The target is a cupin type-2 domain-containing protein.

Target sequence: MEMHQFCYDRDIRIVLCNLKDSLFPFHKHTHIPDLVYCSKGAIQVELPDLQQKYIVNQGDFFQIPPNVRHRFANKDIEVESRYIILQIGEFSIEFFKNIEEIEPLLANIEPKTRLSSDIFIKDYNADIQYIIEDFKNNRKKEISTEEQADIIQALEVFLQNGYKSKFPEKSYFFA

Starting minibinder sequence: MKIEDLGKVLKKRSGMTVTPTDGANEEIIEIVVLFVRSLLKYFGLSDEQIDEVIEQTREKVKEVGLDEVLKILFN

A model of the two together, with the target as the first chain:
């Protein structure tokens, strides 16, 4: 697994992960959602407390609600997948090691292909547009040119689908 | 750079808080290392500087446990 992070003013974080045969372990963020975009391959987002699994195919996006435990898995461990996460607000992360208690909650759950909804905060539209222009005009040496292009695409998708104020509870479709 | 100095920089710049878990396993340790590595790359540290900080982090985890290291880094 590889990870790259970019931090901007107003508590904006962009995370790029390349995933193959590893798992990103069960975790949650108390105060913020994750806006997830799959740029390469396909990933599974596992939500044990909701007894749900979601396949996020290449070109698709998904939002994970605040304070909901989740795990990222590759759909096909023989194919490297890439996902980008946009995070806005007070970041925290809590990890869970009690896998034997958590994994049974996901037993016999058929994965769903999710349909996305817009919960992107309009107050951040200009900030996200600035970040898009920064990535377009400035090479980020820690990532490949393909990875940099994928971040731009993810941010454009989030911007195009954003329309609501900060973290309204009803913004989490399919939850 | 000392791990304690890194903790001050990370807290100030990122606003990041990592909640400790009861005990550690190798998977969680490796994710924390990956998280620290990716932030240090973003801050512009060289690979050699990053490797030094990562080794200090691993040694500290062995000495005082993951929860104490998370307090040093993200308190």
């Amino acid at each position: 697994m590889e990870m790259h992070q970019f931090c901007y003013d107003r508590d904006i974080r962009i995370v790029l992960c390349n995933l193959k045969d590893s798992l990103f372990p069960f975790h949650k963020h108390t105060h913020i959602p994750d806006l997830v975009y799959c740029s390469k391959g396909a990933i599974q987002v596992e939500l044990p407390d909701l007894q749900q699994k979601y396949i996020v195919n290449q070109g698709d996006f998904f939002q994970i609600p605040p304070n909901v435990r989740h795990r990222f898995a590759n759909k096909d461990i023989e194919v490297e997948s890439r996902y980008i996460i946009l995070q806005i607000g007070e970041f925290s992360i809590e990890f869970f090691k009690n896998i034997e208690e958590i994994e049974p909650l996901l037993a016999n759950i058929e994965p769903k292909t999710r349909l996305s909804s817009d919960i992107f905060i309009k107050d951040y539209n200009a900030d996200i547009q600035y970040i898009i222009e920064d990535f377009k005009n400035n090479r980020k040496k820690e990532i490949s040119t393909e990875e940099q292009a994928d971040i731009i695409q993810a941010l454009e998708v989030f911007l195009q689908n954003g329309y609501k104020s900060k973290f309204p509870e009803k913004s989490y479709f399919f939850a | 750079m000392k791990i304690e100095d890194l903790g001050k920089v990370l807290k100030k710049r990122s606003g990041m808080t990592v909640t400790p878990t009861d005990g550690a396993n190798e998977e969680i340790i490796e994710i924390v290392v990956l998280f620290v590595r990716s932030l240090l790359k973003y801050f512009g540290l060289s690979d050699e500087q990053i490797d030094e900080v990562i080794e200090q982090t691993r040694e500290k985890v062995k000495e005082v446990g993951l929860d104490e290291v998370l307090k040093i880094l993200f308190n």

Nothing here is measured: all structures and effects on binding are computed predictions.

p.Thr17Ile, p.Asp22Leu and p.Tyr42Thr: predicted binding deteriorates versus the template (the best design so far, initially the starting binder). In the template, binder Thr17 forms backbone hydrogen bonds with target Phe91 and Ile93, and the Asp22 backbone bonds to target Lys97. Binder Tyr42 rests against target Gln5, Phe6 and Cys7 and hydrogen-bonds to the Cys7 backbone. Threonine may be too short to replace it, but the variant cannot be placed reliably and the three effects are inseparable.

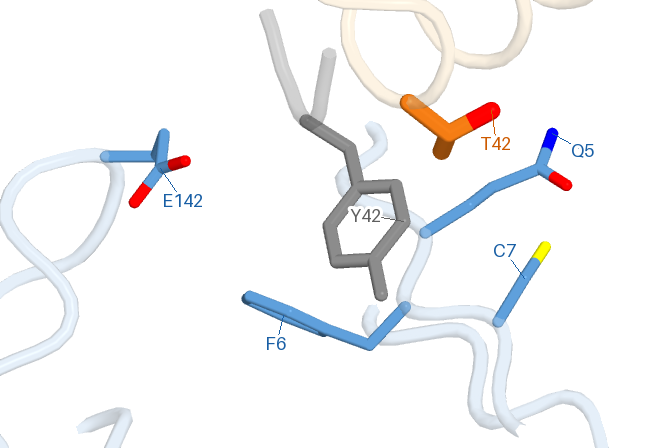
Binder p.Tyr42Thr, with the old side chain in gray, the new one in orange and target Gln5, Phe6, Cys7 and Glu142 in blue. Here and below, any dashes link polar atoms that lie close in one sampled model; the description keeps to bonds found in a majority of the models.

p.Val18Ser weakens predicted binding. Val18 sits in the binder's strand, against target Ile93. Serine is smaller and polar, so it probably gives up a hydrophobic contact that supports the strand pairing, although the variant's own contacts are uncertain. The template keeps valine.

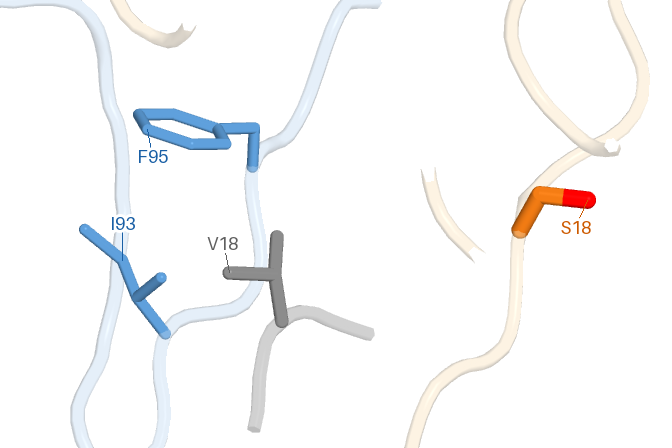
Binder p.Val18Ser, overlaid on the template pose, with target Ile93 and Phe95.

Binding after p.Asp22Tyr is predicted to be weaker. Binder Asp22 lies in the loop after the strand and bonds to target Lys97 through its backbone. Tyrosine could in principle do the same, and no dependable complex emerges, so the contacts do not explain the loss. Aspartate stays.

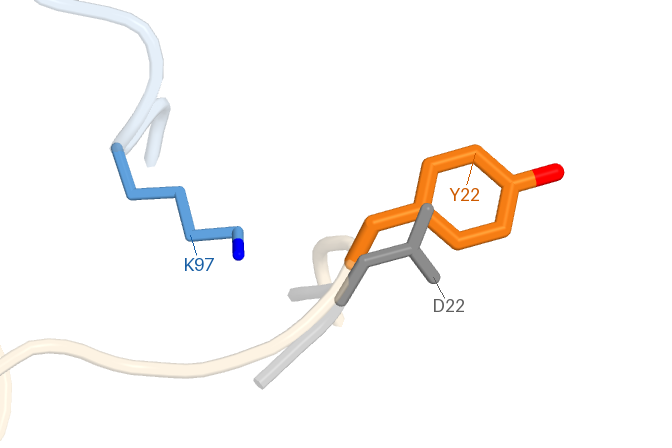
Binder p.Asp22Tyr beside target Lys97.

Given p.Thr21Met, p.Asp22Trp and p.Tyr42Trp, the model would expect diminished binding. All three enlarge a binder side chain at the interface: Thr21 against target Phe95, Asp22 beside target Lys97, and Tyr42 over target Gln5 to Cys7. Crowding in the loop is plausible, but with the variant's position unresolved, no single substitution can be blamed. None is kept.

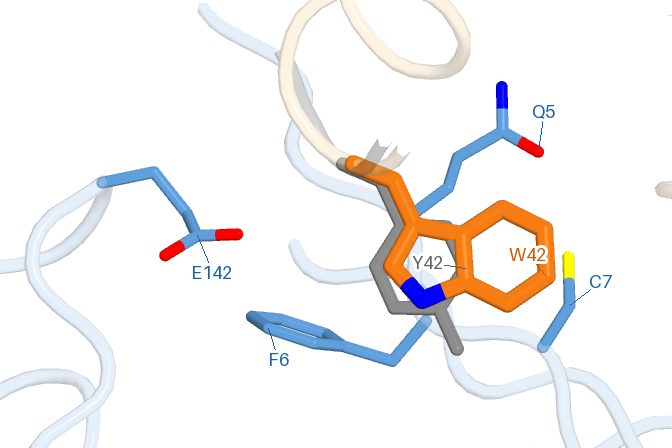
Binder p.Tyr42Trp, overlaid on the template pose, with target Gln5, Phe6, Cys7 and Glu142.

p.Thr19Trp, p.Leu34His and p.Leu39Thr in the binder, when compared with the template, produce far looser predicted binding. Binder Thr19 pairs with the backbone of target Ile93 and touches Glu94. On the binder's second helix, Leu34 covers target Met1 and Met3, and Leu39 meets target Gln5. The variant has no trustworthy placement; making both leucines more polar while adding bulk to the strand may disturb both surfaces. The template stands.

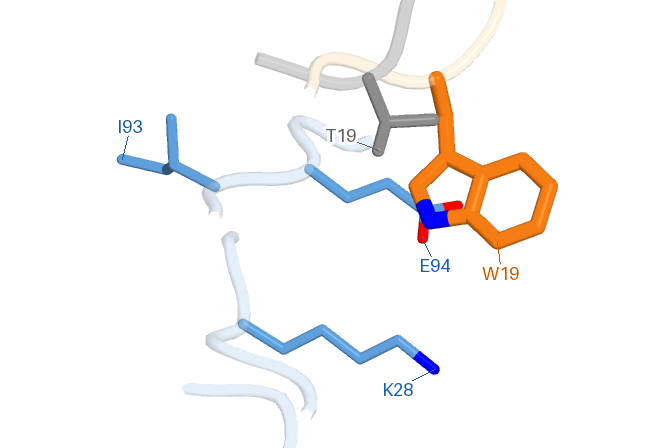
Binder p.Thr19Trp, overlaid on the template pose, with target Lys28, Ile93 and Glu94.

p.Thr21Ala, p.Phe35Met and p.Ser46Thr: predicted binding improves greatly over the template. Where binder Thr21 only leans on target Phe95, Ala21 pairs with its backbone and touches Phe96. Target Phe95 also gains a backbone hydrogen bond from binder Thr19 and packing from Val18. Binder Asp22 loses the bond from its own backbone to target Lys97 but now reaches Phe96. On the second helix, Met35 retains the contact with target Met3 and the backbone bond to Gln5, and lies against Phe95 instead of Phe91. Binder position 46 makes no lasting contact in either form.

A small residue at 21 may let the strand pairing extend, and flexible methionine may fit the neighboring space better than a rigid ring, though neither effect is isolated. This variant, with all three substitutions, becomes the template.

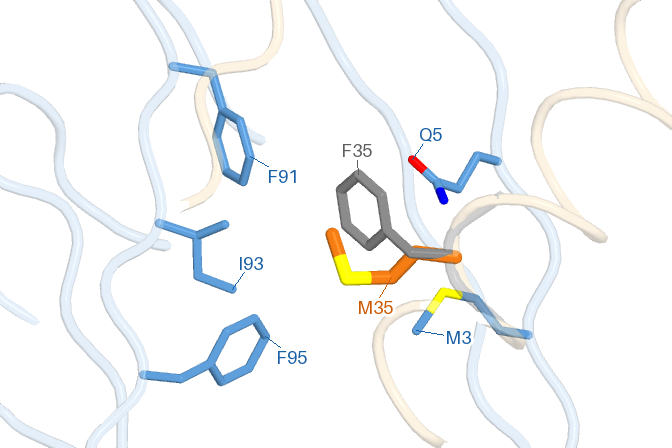
Binder p.Phe35Met among target Met3, Gln5, Phe91, Ile93 and Phe95.

Combining p.Thr19Trp, p.Ile28Trp and p.Leu34Trp sharply weakens predicted binding. In the template, binder Thr19 pairs with target Ile93 and Phe95, Ile28 sits against target Phe95 and Lys97, and Leu34 covers target Met1 and Met3. Three indole rings may be more than these sites can hold, although the model finds no convincing arrangement to confirm it. The variant is dropped.

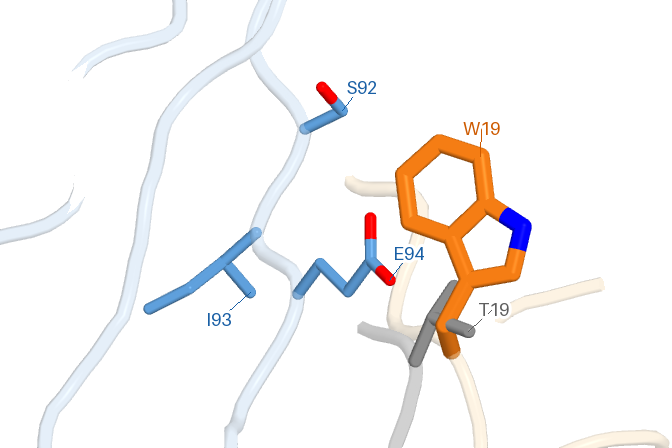
Binder p.Thr19Trp beside target Ser92, Ile93 and Glu94.

Binding after p.Ser14Glu, p.Ser38Val and p.Tyr42Leu is predicted to be much weaker. Binder Ser14 only grazes target Arg10 and Arg13, whereas Ser38 touches target Met3 and hydrogen-bonds to Gln5. Valine cannot make that side-chain bond, nor can leucine reproduce the one from binder Tyr42 to target Cys7. These losses may contribute, as may the branched bulk of valine, but the new geometry is uncertain. The template is unchanged.

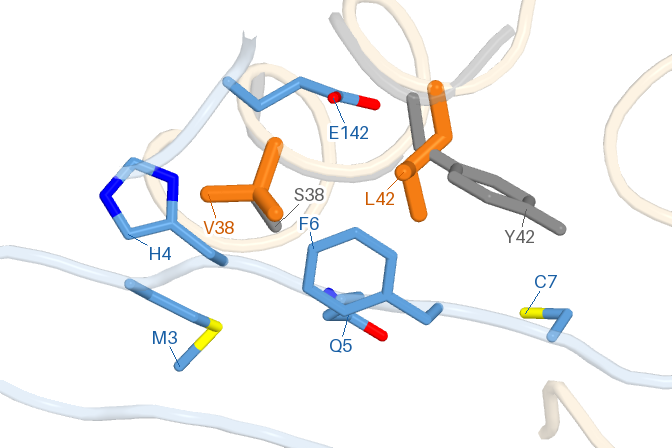
Binder p.Tyr42Leu and p.Ser38Val, overlaid on the template pose, with target Met3 to Cys7 and Glu142.

Given p.Ala21Thr, p.Asp22Met and p.Ile28Glu, the model would expect greatly diminished binding. Binder Ala21 pairs with target Phe95, and the Asp22 side chain hydrogen-bonds to the backbone of target Lys97 and Asn98 and to the Asn98 side chain. Methionine lacks the carboxylate for this, threonine may undo the extended pairing, and glutamate puts a charge where binder Ile28 meets target Phe95. Without a reliable complex, all three remain possible causes, and none is retained.

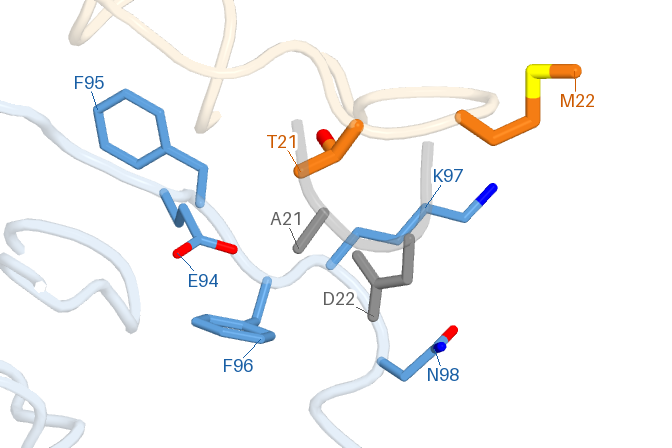
Binder p.Asp22Met and p.Ala21Thr, overlaid on the template pose, with target Glu94 to Asn98.

p.Glu27Ile in the binder, when compared with the template, produces far looser modelled binding. Glu27, early in the second helix, touches target Pro25. That contact alone does not account for so large a loss, and the variant yields no clear structure to inspect. Glutamate stays.

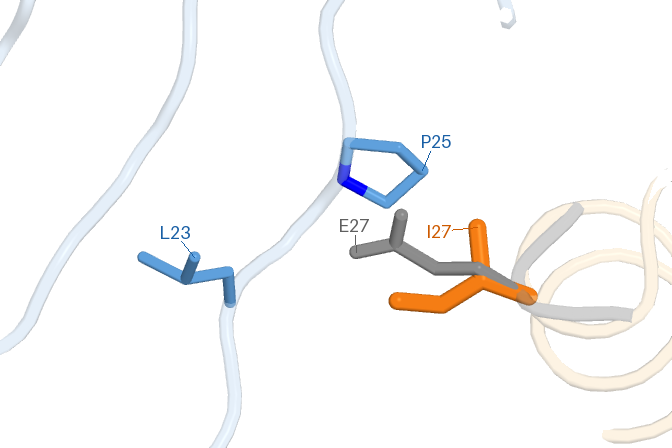
Binder p.Glu27Ile, overlaid on the template pose, with target Leu23 and Pro25.

p.Ser38Tyr: predicted binding deteriorates steeply versus the template. Binder Ser38 fits against target Met3 and bonds to Gln5. Tyrosine also carries a hydroxyl, but at the far end of a large ring, which probably keeps the helix from approaching the target. The variant has no credible docking position and is set aside.

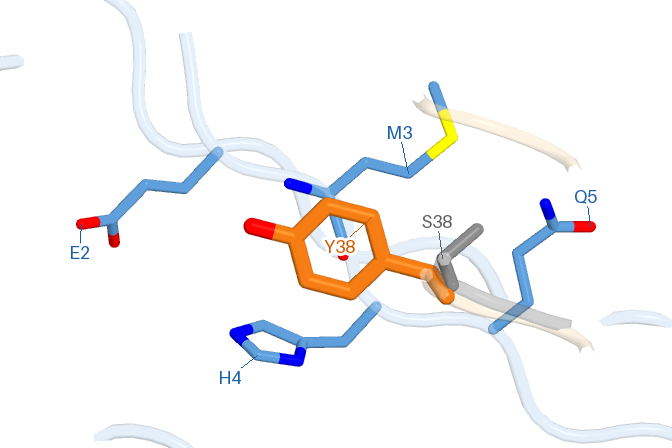
Binder p.Ser38Tyr, overlaid on the template pose, with target Glu2, Met3, His4 and Gln5.

Together, p.Asp22Glu, p.Ala24Ser and p.Leu34Ile greatly weaken predicted binding. Binder Glu22 bonds to target Lys97 through its backbone but lacks the side-chain hydrogen bonds of aspartate. Binder Ile34 keeps target Met3 and loses Met1, while position 24 still only brushes target Lys97. The backbone pairing of binder Thr19 and Ala21 with target Phe95 disappears, and Ala21 and Gly23 bond to target Lys97 instead. The extra methylene of glutamate may upset the loop despite the conserved charge, though the other substitutions could contribute. The template is retained.

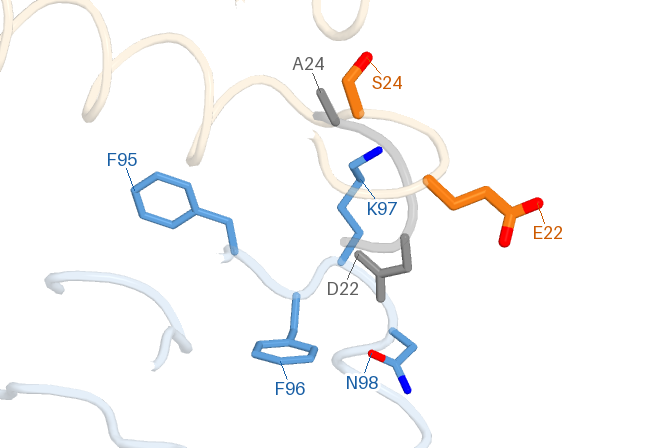
Binder p.Asp22Glu and p.Ala24Ser beside target Phe95, Phe96, Lys97 and Asn98.

Binding after p.Ser14Asp, p.Thr19His and p.Ser38Gln is computed to be much weaker. The binder shifts, and its Asp14 gains a salt bridge with target Arg13 and contact with Phe91. However, binder His19 pairs with target Phe95 but no longer Ile93, and Gln38 touches target Gln5 without a hydrogen bond. Binder Val18 also leaves target Ile93, and Ala21 loses its bond to target Phe95. The new contacts apparently cannot offset these losses, and the variant is not kept.

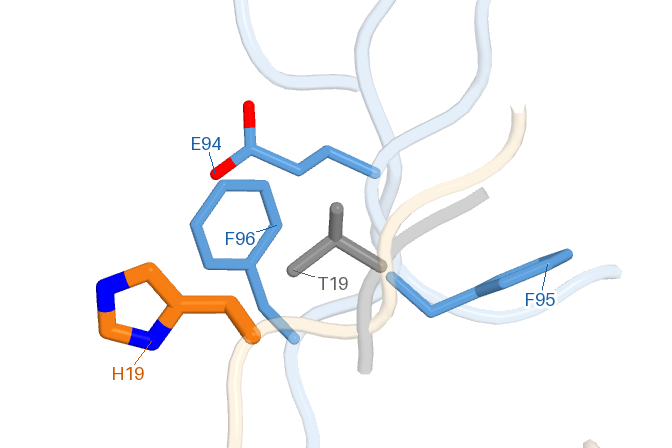
Binder p.Thr19His, with the old binder overlaid on the new pose, beside target Glu94, Phe95 and Phe96.

Given p.Ser38Phe, the model would expect severely diminished binding. Phenylalanine removes the hydroxyl that binder Ser38 offers target Gln5 and adds a ring near Met3. Its placement is uncertain, but since tyrosine also fares badly on its own, the site probably has too little room for an aromatic side chain. Serine remains.

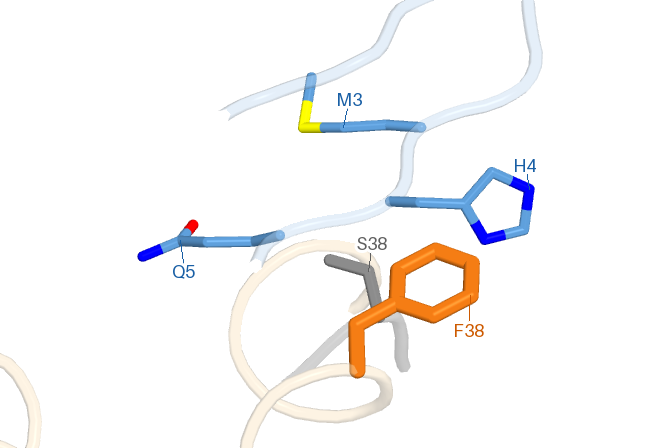
Binder p.Ser38Phe beside target Met3, His4 and Gln5.

p.Leu6Ala in the binder, when compared with the template, produces tighter predicted binding. Position 6 belongs to the binder's first helix and has no persistent target contact as either residue. Elsewhere, binder Glu27 stops touching target Pro25. These contacts do not explain the gain, which may arise indirectly from packing within the binder. Ala6 joins the template.

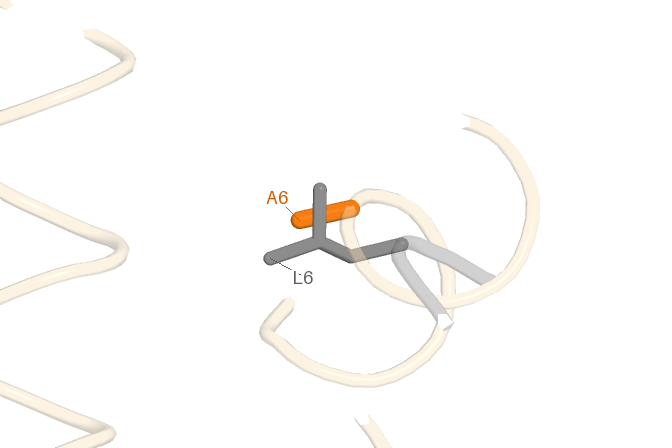
Binder p.Leu6Ala, with no target residue close enough to be drawn.

p.Tyr42Phe: predicted binding holds roughly steady versus the template. The ring still lies on target Gln5, Phe6 and Cys7, but the hydrogen bond to the Cys7 backbone goes with the hydroxyl. Binder Ser38 gains contact with target His4, and binder Phe43 with target Cys7. Either ring packing matters more than the bond, or the added contacts may compensate. The template keeps tyrosine.

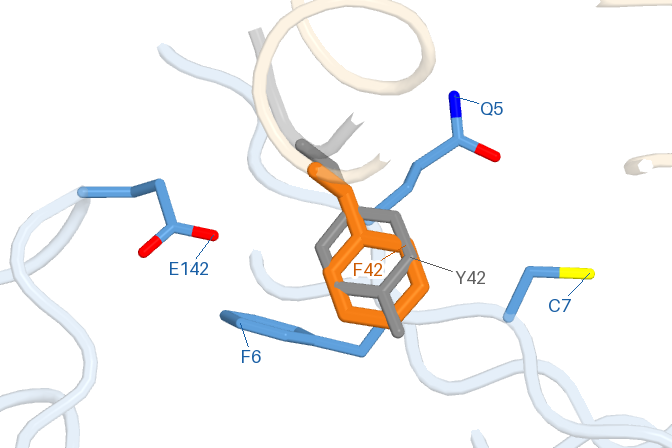
Binder p.Tyr42Phe beside target Gln5, Phe6, Cys7 and Glu142.

Combining p.Pro20Leu, p.Ala24Tyr and p.Tyr42Trp improves predicted binding. Binder Leu20 settles against target Phe95, which proline hardly reaches, and leucine generally suits a strand better. Binder Trp42 preserves the bond to the target Cys7 backbone and the packing on Phe6 and Cys7, exchanging Gln5 for Tyr8. Binder Tyr24, like alanine, only skims target Lys97.

Elsewhere, the backbone of binder Ser14 gains a bond to target Arg13 and Ser38 adds packing against target His4 and Gln5, while binder Thr19 and Asn25 lose contact with target Glu94 and Lys97, respectively. Leu20 and Trp42 are plausible contributors, but neither is tested alone, and Trp42 also occurs in an earlier, less favorable combination. All three substitutions are carried forward.

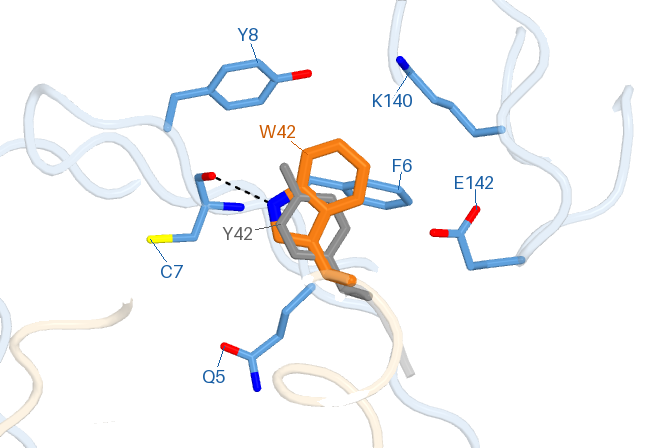
Binder p.Tyr42Trp among target Gln5, Phe6, Cys7, Tyr8, Lys140 and Glu142.

The best design overall carries p.Leu6Ala, p.Pro20Leu, p.Thr21Ala, p.Ala24Tyr, p.Phe35Met, p.Tyr42Trp and p.Ser46Thr. Its interface is modelled with confidence, and its predicted binding is far better than that of the starting binder.

Final sequence: MKIEDAGKVLKKRSGMTVTLADGYNEEIIEIVVLMVRSLLKWFGLTDEQIDEVIEQTREKVKEVGLDEVLKILFN

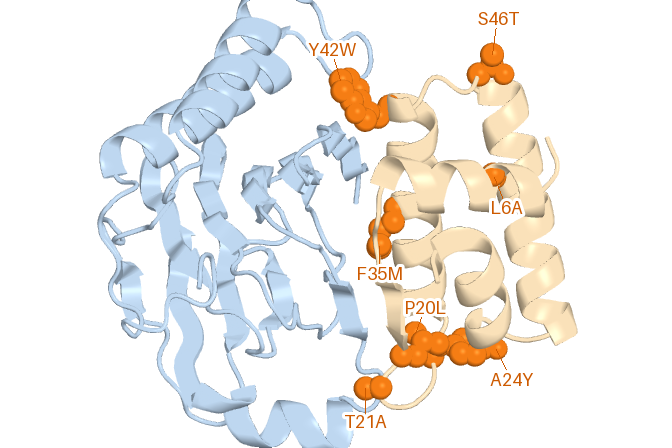
The whole final complex, with the target in pale blue, the binder in pale orange and side chains that differ from the start as orange spheres.

The predictions favor a binder that engages this target with both a strand and a helix. Binder Thr17, Thr19 and Ala21 pair with the backbone of target Phe91, Ile93 and Phe95, supported by hydrophobic side chains at binder positions 16, 18 and 20. The favored loop has a small residue at 21 and aspartate at 22, whose short side chain bonds to the backbone of target Lys97 and Asn98.

On the binder's helix, the predictions favor medium-sized hydrophobic residues at 28, 31, 34 and 35 to cover target Met1, Met3, Phe24, Pro25 and Phe95. Binder position 38 does best as a small serine bonding to target Gln5, and 42 as an aromatic ring over target Phe6 and Cys7. Binder Ala6 and Glu27 are also preferred, for reasons the contacts leave open.

The clearest things to avoid in the binder are aromatic rings at 38, serine at 18, tyrosine at 22 and isoleucine at 27. Combined substitutions also argue, less directly, against bulk at 19, tryptophan or polar residues at 28 and 34, and gaining a peripheral salt bridge at the cost of strand pairing.